# Mutating a minibinder against Vibrio LafD

A phenylalanine sits among leucines and charged side chains on a helical face of Vibrio LafD, the target of this 77-residue minibinder. All structures and binding effects here are computed rather than measured, and may be mistaken.

Target sequence: MESSPKVTSALLKRLTTCIEQATEQQNWDALKQLDMTMGNILRSHPNCLTERALRPDIEQLKLVHRKAFCALKKAACELEKKLENMQSEQERAQAYQLAMTMEY

Starting binder: MKEEKYSIKVTEALFILIEILILLVKSKKPGSKKLLKLAKALWKKIKKFEDDEDEEEEEEIIKLAEKVEKEAKKELK

The two are predicted to dock like this:
């Protein structure tokens, strides 16, 4: 039930800076909140994407968001590798436990 | 414009995946086989998603992400 606050250059620049900082710090919680905020703004004000005065700010926001997306994909890849190693260790431990159970 | 669409929806699904992967690593407990299978399926779809994909593929990714989140809340509470 919120009124539609207008999108300003200052808002877009602040969002861009915060996204860049969260990405650099690998602060995924902050980045998630910023992504939600960006999504809400774009859903509420789709016309801001076509405003000439905001175009440079929109382009910079896109660039920084794309960098954030690439950083997130790298983080997911590293976490997946860690989970594969943990799963491998679990499988070896289960096999050892089974061998001990069968031996007695 | 295409990149914006891709980034918004797929990025949301990727956040869900990352949060769950972090929780799984921190838990060090192997009891999440169902959750791990769902998380790997979500990651596979995110990696496979192309800029040209239509809205149905994005919606499938979102629905799978919601399923992963629901399962994680059940298992990691």
């Amino acid at each position: 039930m919120e009124s539609s606050p207008k999108v300003t250059s200052a808002l877009l620049k602040r969002l861009t800076t915060c996204i860049e900082q969260a990405t650099e710090q690998q602060n995924w919680d902050a980045l998630k909140q910023l992504d939600m905020t960006m999504g809400n703004i774009l859903r509420s004000h789709p016309n801001c994407l076509t405003e000439r005065a905001l175009r440079p700010d929109i382009e910079q926001l896109k660039l920084v968001h794309r960098k954030a997306f690439c950083a997130l994909k790298k983080a997911a890849c590293e976490l997946e590798k860690k989970l594969e190693n943990m799963q491998s260790e679990q499988e070896r431990a289960q096999a050892y436990q089974l061998a001990m159970t069968m031996e007695y | 414009m295409k990149e914006e669409k891709y980034s918004i929806k797929v990025t949301e699904a990727l956040f869900i995946l990352i949060e769950i992967l972090i929780l799984l690593v921190k838990s060090k407990k192997p009891g999440s086989k169902k959750l791990l299978k769902l998380a790997k399926a979500l990651w596979k779809k995110i990696k496979k998603f192309e800029d040209d994909e239509d809205e149905e593929e994005e919606e499938e990714i979102i629905k799978l992400a919601e399923k992963v989140e629901k399962e994680a809340k059940k298992e990691l509470k």

The binder's first helix lies across that phenylalanine, target Phe69, and a loop leads into its second helix. Each step mutates the current lead, initially the starting binder, and only a predicted gain is carried forward.

## Step 1: Glu12→Asp + Leu14→Val

Problem: What does shortening two first-helix side chains do?

Solution: It brings a predicted loss. Val14 keeps target Phe69 and Leu72 but misses Lys73, while Asp12 approaches the like-charged target Asp35. Thinner packing or repulsion could be responsible.

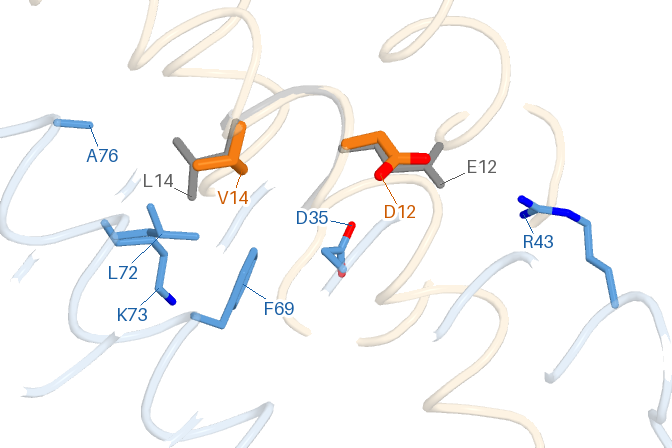
Glu12→Asp + Leu14→Val, old side chains gray and new orange, with target Asp35, Phe69, Leu72 and Lys73 in blue. Only one of the repeated predictions is pictured each time, with dashes for its possible hydrogen bonds; the discussion ignores those that don't recur across predictions.

## Step 2: Ser7→Ala + Ile22→Gln

Problem: What if the first helix loses a hydroxyl and acquires an amide?

Solution: A loss is predicted, with no reliable placement of the binder. Ile22 originally rests on target Leu79 and Ser7 grazes target His65, but their replacements' contacts are unknown.

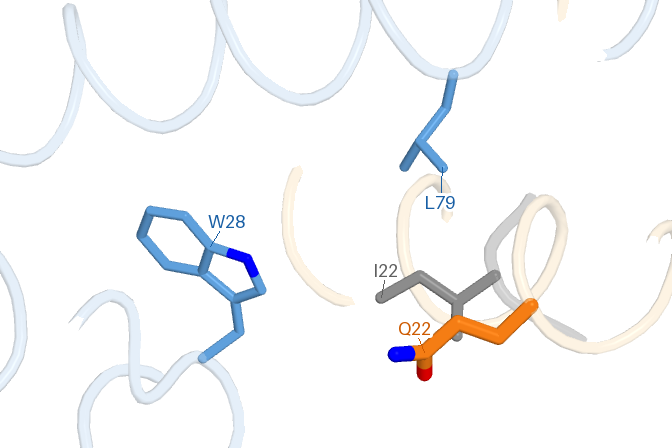
Ile22→Gln, overlaid on the earlier pose, with target Trp28 and Leu79.

## Step 3: Val25→Ile + Pro30→Leu

Problem: How do larger hydrophobic residues fare in and near the loop?

Solution: They yield a predicted gain and become the current lead. Ile25 adds target Leu79 to valine's contacts with Lys82, Leu83 and Met86, while Leu30 gives up proline's contact with target Gln90. Fuller packing at 25 plausibly helps.

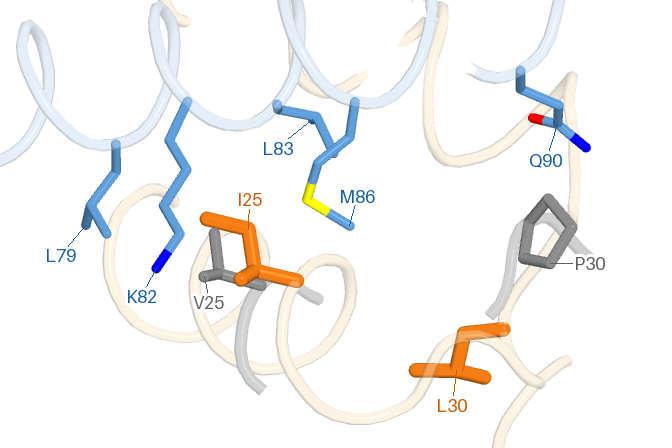
Val25→Ile + Pro30→Leu with target Leu79, Leu83, Met86 and Gln90.

## Step 4: Leu14→Lys + Phe15→Tyr

Problem: What happens when the first helix's middle turns more polar?

Solution: The predicted loss is large, and the pose uncertain. Both original residues touch target Leu72, and Leu14 also covers target Phe69, a greasy surface that probably disfavors lysine's charge.

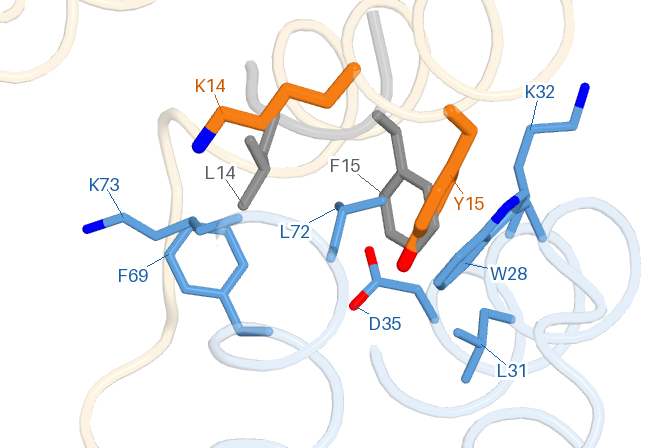
Leu14→Lys + Phe15→Tyr with target Leu31, Phe69 and Leu72.

## Step 5: Phe15→Ile + Ile22→Glu

Problem: What follows from removing a ring and adding an acid along this helix?

Solution: A predicted gain makes this the current lead. Ile15 keeps target Leu31, Lys32 and Leu72 but leaves Asp35, perhaps freeing that acid to meet water. Glu22, like isoleucine, lies against target Leu79. Neither mutation is tested alone.

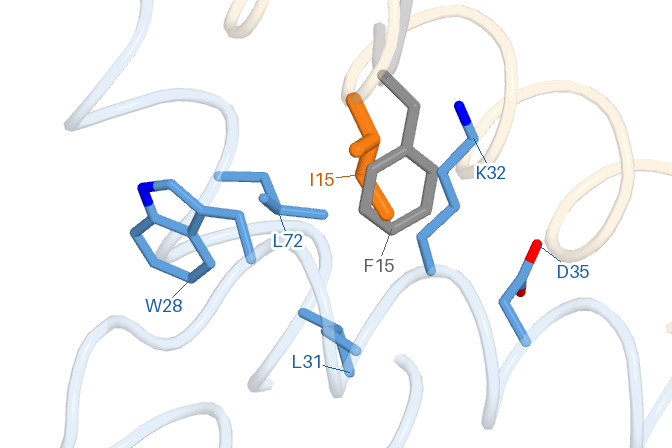
Phe15→Ile with target Leu31, Lys32, Asp35 and Leu72.

## Step 6: Lys5→Glu + Ser7→Ala

Problem: Do a reversed charge and a missing hydroxyl matter early in the helix?

Solution: The prediction hardly moves. Glu5 only brushes target Leu42 and Arg43, where lysine has no steady partner, and Ala7 grazes target His65 as serine does. Both positions appear peripheral.

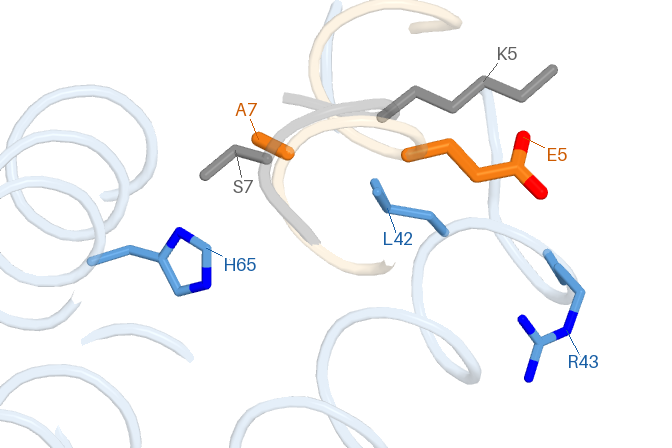
Lys5→Glu + Ser7→Ala with target Leu42, Arg43 and His65.

## Step 7: Glu12→Ile + Leu14→Val

Problem: How does Val14 fare with an uncharged residue at 12?

Solution: The pair gives a predicted loss. Ile12 replaces a like-charge approach to target Asp35 with packing, but Val14 again misses target Lys73. Valine's shorter reach is the likely common cause here and in step 1.

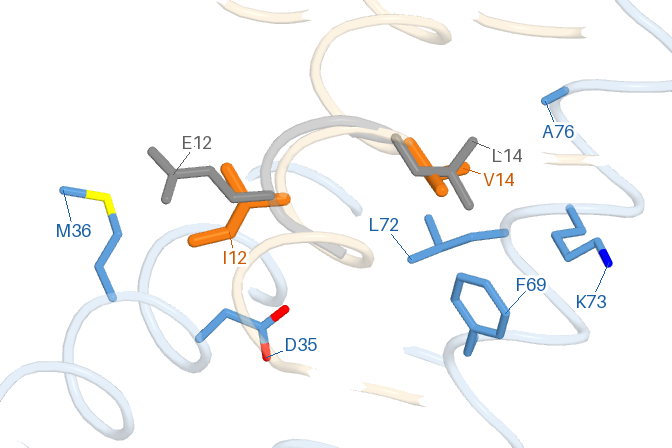
Glu12→Ile + Leu14→Val with target Asp35, Phe69 and Lys73.

## Step 8: Lys29→Tyr + Leu30→Val

Problem: What does an aromatic ring bring to the loop?

Solution: Predicted binding stays about level. Unlike lysine, Tyr29 engages target Leu83, Gln87 and Gln90, but Val30 drops leucine's contacts with target Met86, Gln87 and Gln90. The changes may cancel.

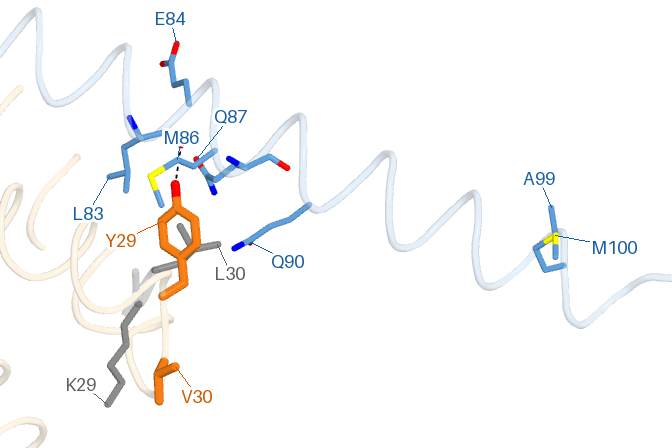
Lys29→Tyr + Leu30→Val with target Leu83, Met86, Gln87 and Gln90.

## Step 9: Gly31→Ile + Lys47→Asp

Problem: What comes of a bulkier loop and a second-helix charge reversal?

Solution: The result is a predicted gain and a new current lead. Neither old residue has a steady partner. Ile31 now packs against target Gln87 and hydrogen-bonds to it through its backbone, while Asp47 forms a salt bridge with target Lys73. New backbone bonds from binder Lys28 and Lys29 to target Gln90 and Gln87 may also contribute.

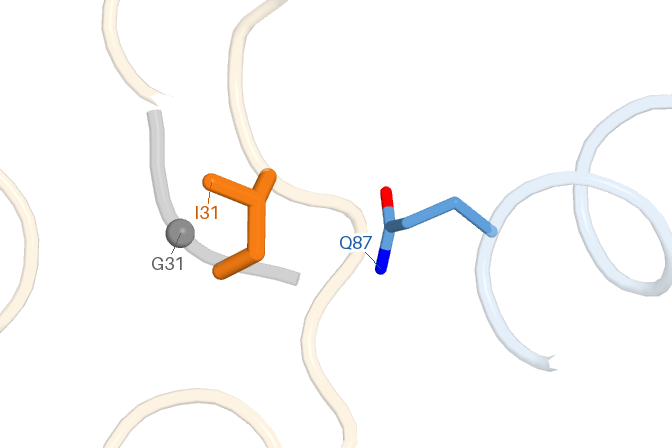
Gly31→Ile with target Gln87.

## Step 10: Ile8→Val + Glu50→Asp

Problem: Does trimming one carbon at each of two sites register?

Solution: No clear change is predicted. First-helix position 8 keeps target Gly39 and trades Met38 and Leu42 for Asp35. Loop position 50 has no lasting contact either way.

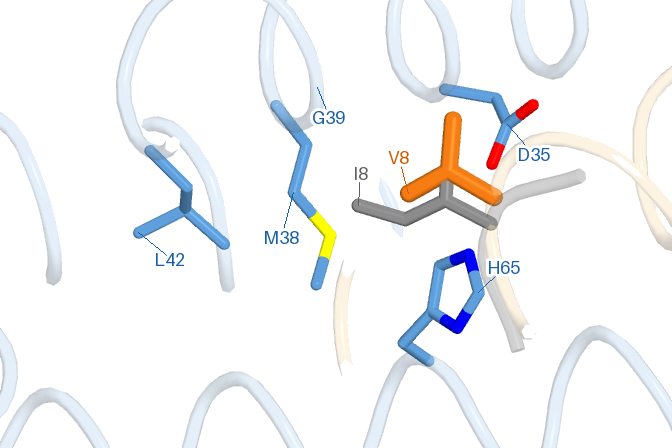
Ile8→Val with target Asp35, Met38, Gly39 and Leu42.

## Step 11: Glu3→Asp + Glu12→Pro

Problem: How does the first helix respond to a shorter acid and a proline?

Solution: A large predicted loss follows. Asp3 loses only a faint touch on target Lys62, and position 12 still skims target Asp35. Proline, lacking a backbone amide hydrogen, probably disturbs the helix.

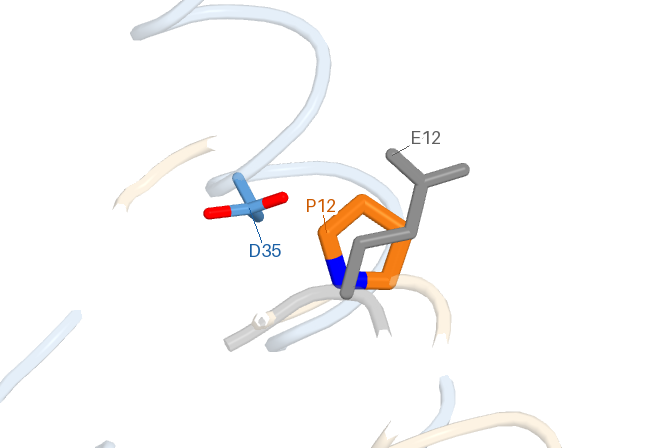
Glu12→Pro with target Asp35.

## Step 12: Thr11→Val + Glu22→Pro

Problem: What if two polar first-helix residues become nonpolar?

Solution: The design takes a large predicted loss. Val11 adds target Phe69 to threonine's contacts and Pro22 retains target Leu79, yet three binder loop residues lose their hydrogen bonds. Proline may distort the helix leading there.

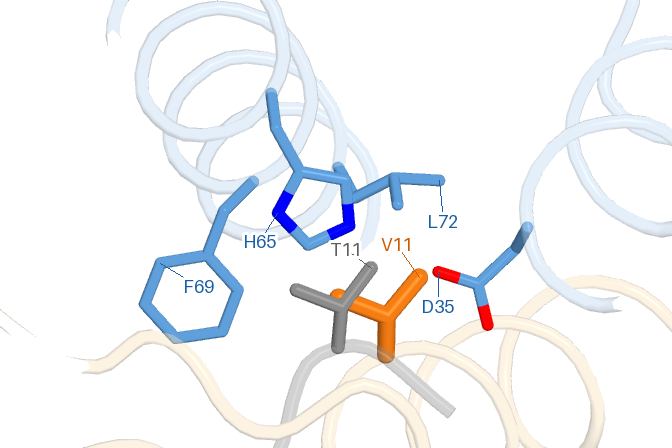
Thr11→Val with target Asp35, His65 and Phe69.

## Step 13: Ile15→Glu + Glu22→Trp

Problem: What about an acid at 15 and a bulky ring at 22?

Solution: A large loss is predicted, and the pose shifts. Glu15 abandons isoleucine's patch around target Leu31 and Leu72 for Asp35 and Arg43, while Trp22 leaves target Leu79 for Trp28, Asp29 and Lys32. The leucine patch probably suits charge poorly.

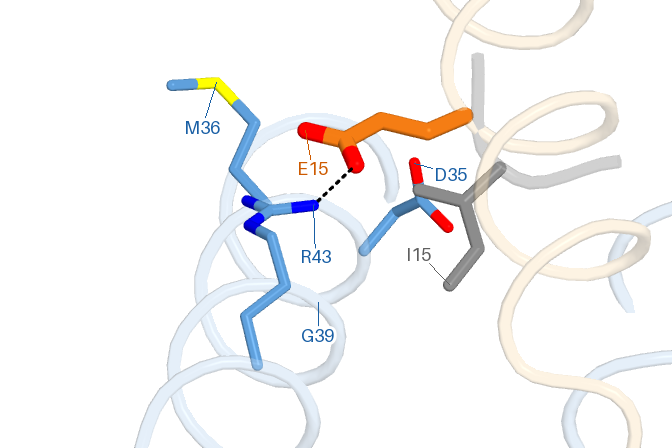
Ile15→Glu, with the old binder overlaid on the new pose, near target Asp35 and Arg43.

## Step 14: Leu14→Ala + Lys29→Phe

Problem: How does shifting bulk from helix to loop play out?

Solution: It produces a large predicted loss. Ala14 cannot reach target Lys73, and Phe29 packs around target Leu83 and Met86 while loop hydrogen bonds disappear. Shrinking Leu14 again looks costly, though the loop may share the blame.

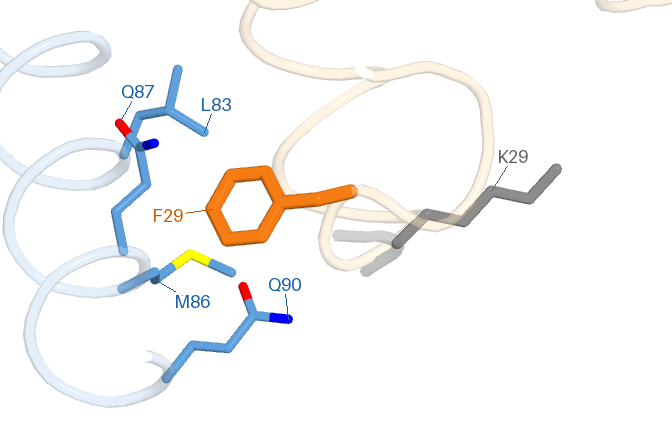
Lys29→Phe with target Leu83, Met86, Gln87 and Gln90.

## Step 15: Lys33→Leu + Ala39→Arg

Problem: What does relocating a positive charge along the second helix do?

Solution: The prediction is essentially unchanged. Arg39 turns a slight touch on target Glu80 into a salt bridge, and Leu33 loses a marginal contact with target Glu91. Lost packing by binder Leu36 may offset the bridge.

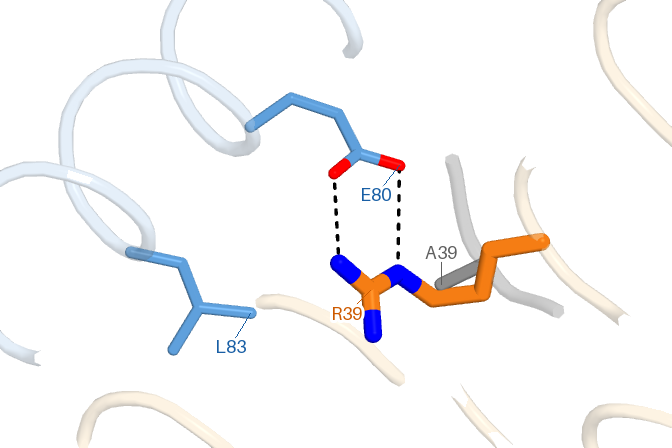
Ala39→Arg with target Glu80 and Leu83.

## Step 16: Met1→Arg + Ile25→Met

Problem: How do a charged first residue and an unbranched residue 25 compare?

Solution: Together they bring a large predicted loss. Arg1 lets go of target Leu49, and Met25 loses target Leu79, the contact isoleucine adds in step 3. Either hydrophobic contact could matter.

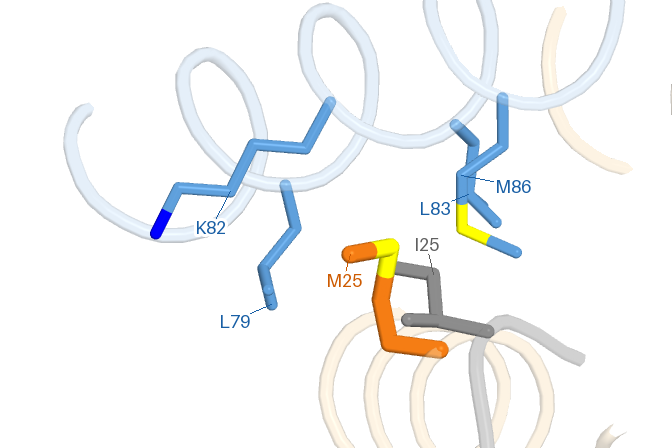
Ile25→Met with target Leu79, Lys82, Leu83 and Met86.

## Step 17: Leu14→Lys + Leu21→Ala

Problem: What happens when two first-helix leucines are replaced?

Solution: The predicted loss is large, with no dependable pose. Leu14 covers target Phe69 and Leu72, and Leu21 meets target Leu79 and Glu80, so the mutations likely weaken two packing patches.

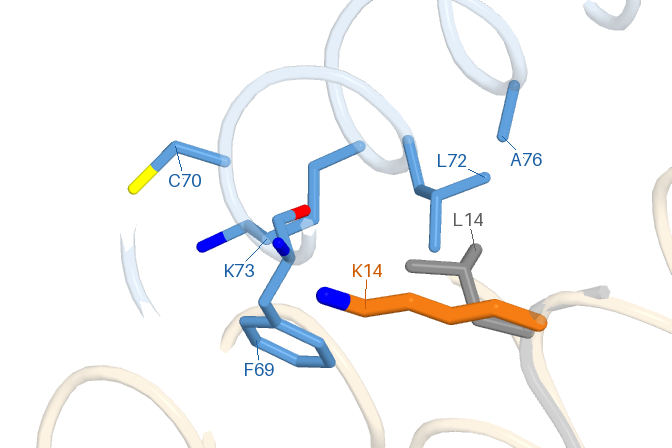
Leu14→Lys, overlaid on the earlier pose, with target Phe69, Leu72 and Lys73.

## Step 18: Glu22→Asp + Lys33→Ile

Problem: What results from a shorter first-helix acid and one less second-helix charge?

Solution: A large loss is predicted. Asp22 scarcely reaches target Leu79, Ile33 drops a faint contact with target Glu91, and three loop hydrogen bonds vanish. Glutamate's extra carbon may supply needed reach.

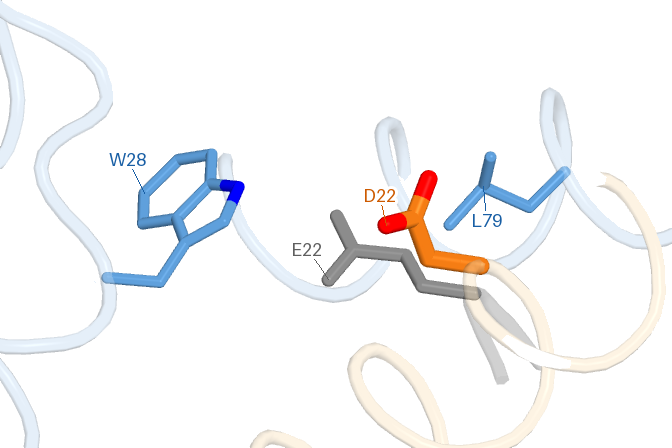
Glu22→Asp with target Trp28 and Leu79.

## The final design

The best design, from step 9, is a large predicted gain over the start and has a confidently modelled interface. It carries Phe15→Ile + Ile22→Glu + Val25→Ile + Pro30→Leu + Gly31→Ile + Lys47→Asp.

Final binder: MKEEKYSIKVTEALIILIEILELLIKSKKLISKKLLKLAKALWKKIDKFEDDEDEEEEEEIIKLAEKVEKEAKKELK

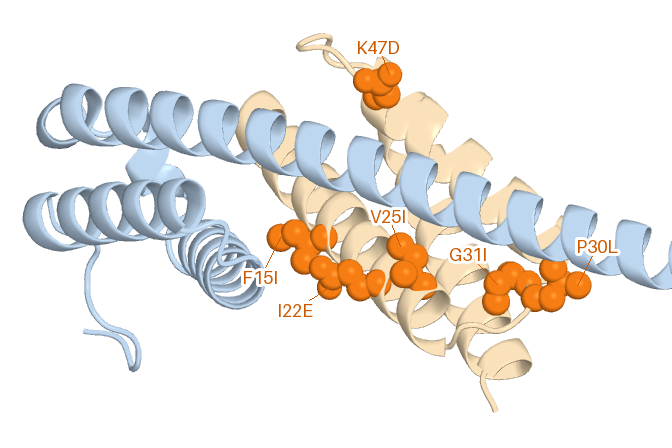
The final complex, with LafD pale blue, the binder pale orange and mutated side chains as orange spheres.

## What LafD wants from a binder

The predictions favor a hydrophobic stripe on the binder's first helix: Leu14 on target Phe69, Leu72 and Lys73, Ile15 on target Leu31 and Leu72, and Ile18, Leu21 and Ile25 around target Leu79. Position 22 seems to need reach to that same leucine, although length cannot explain why the glutamate and glutamine variants differ.

Around this stripe, the favored design hydrogen-bonds its loop backbone to target Gln87 and Gln90, rests Trp43 on target Ala76 and Cys77, and pairs Asp47 with target Lys73.

Because mutations come in pairs, individual effects remain inferences. Still, the predictions argue against shrinking or charging position 14, an acid at 15, aspartate at 22, methionine at 25 and proline within the first helix.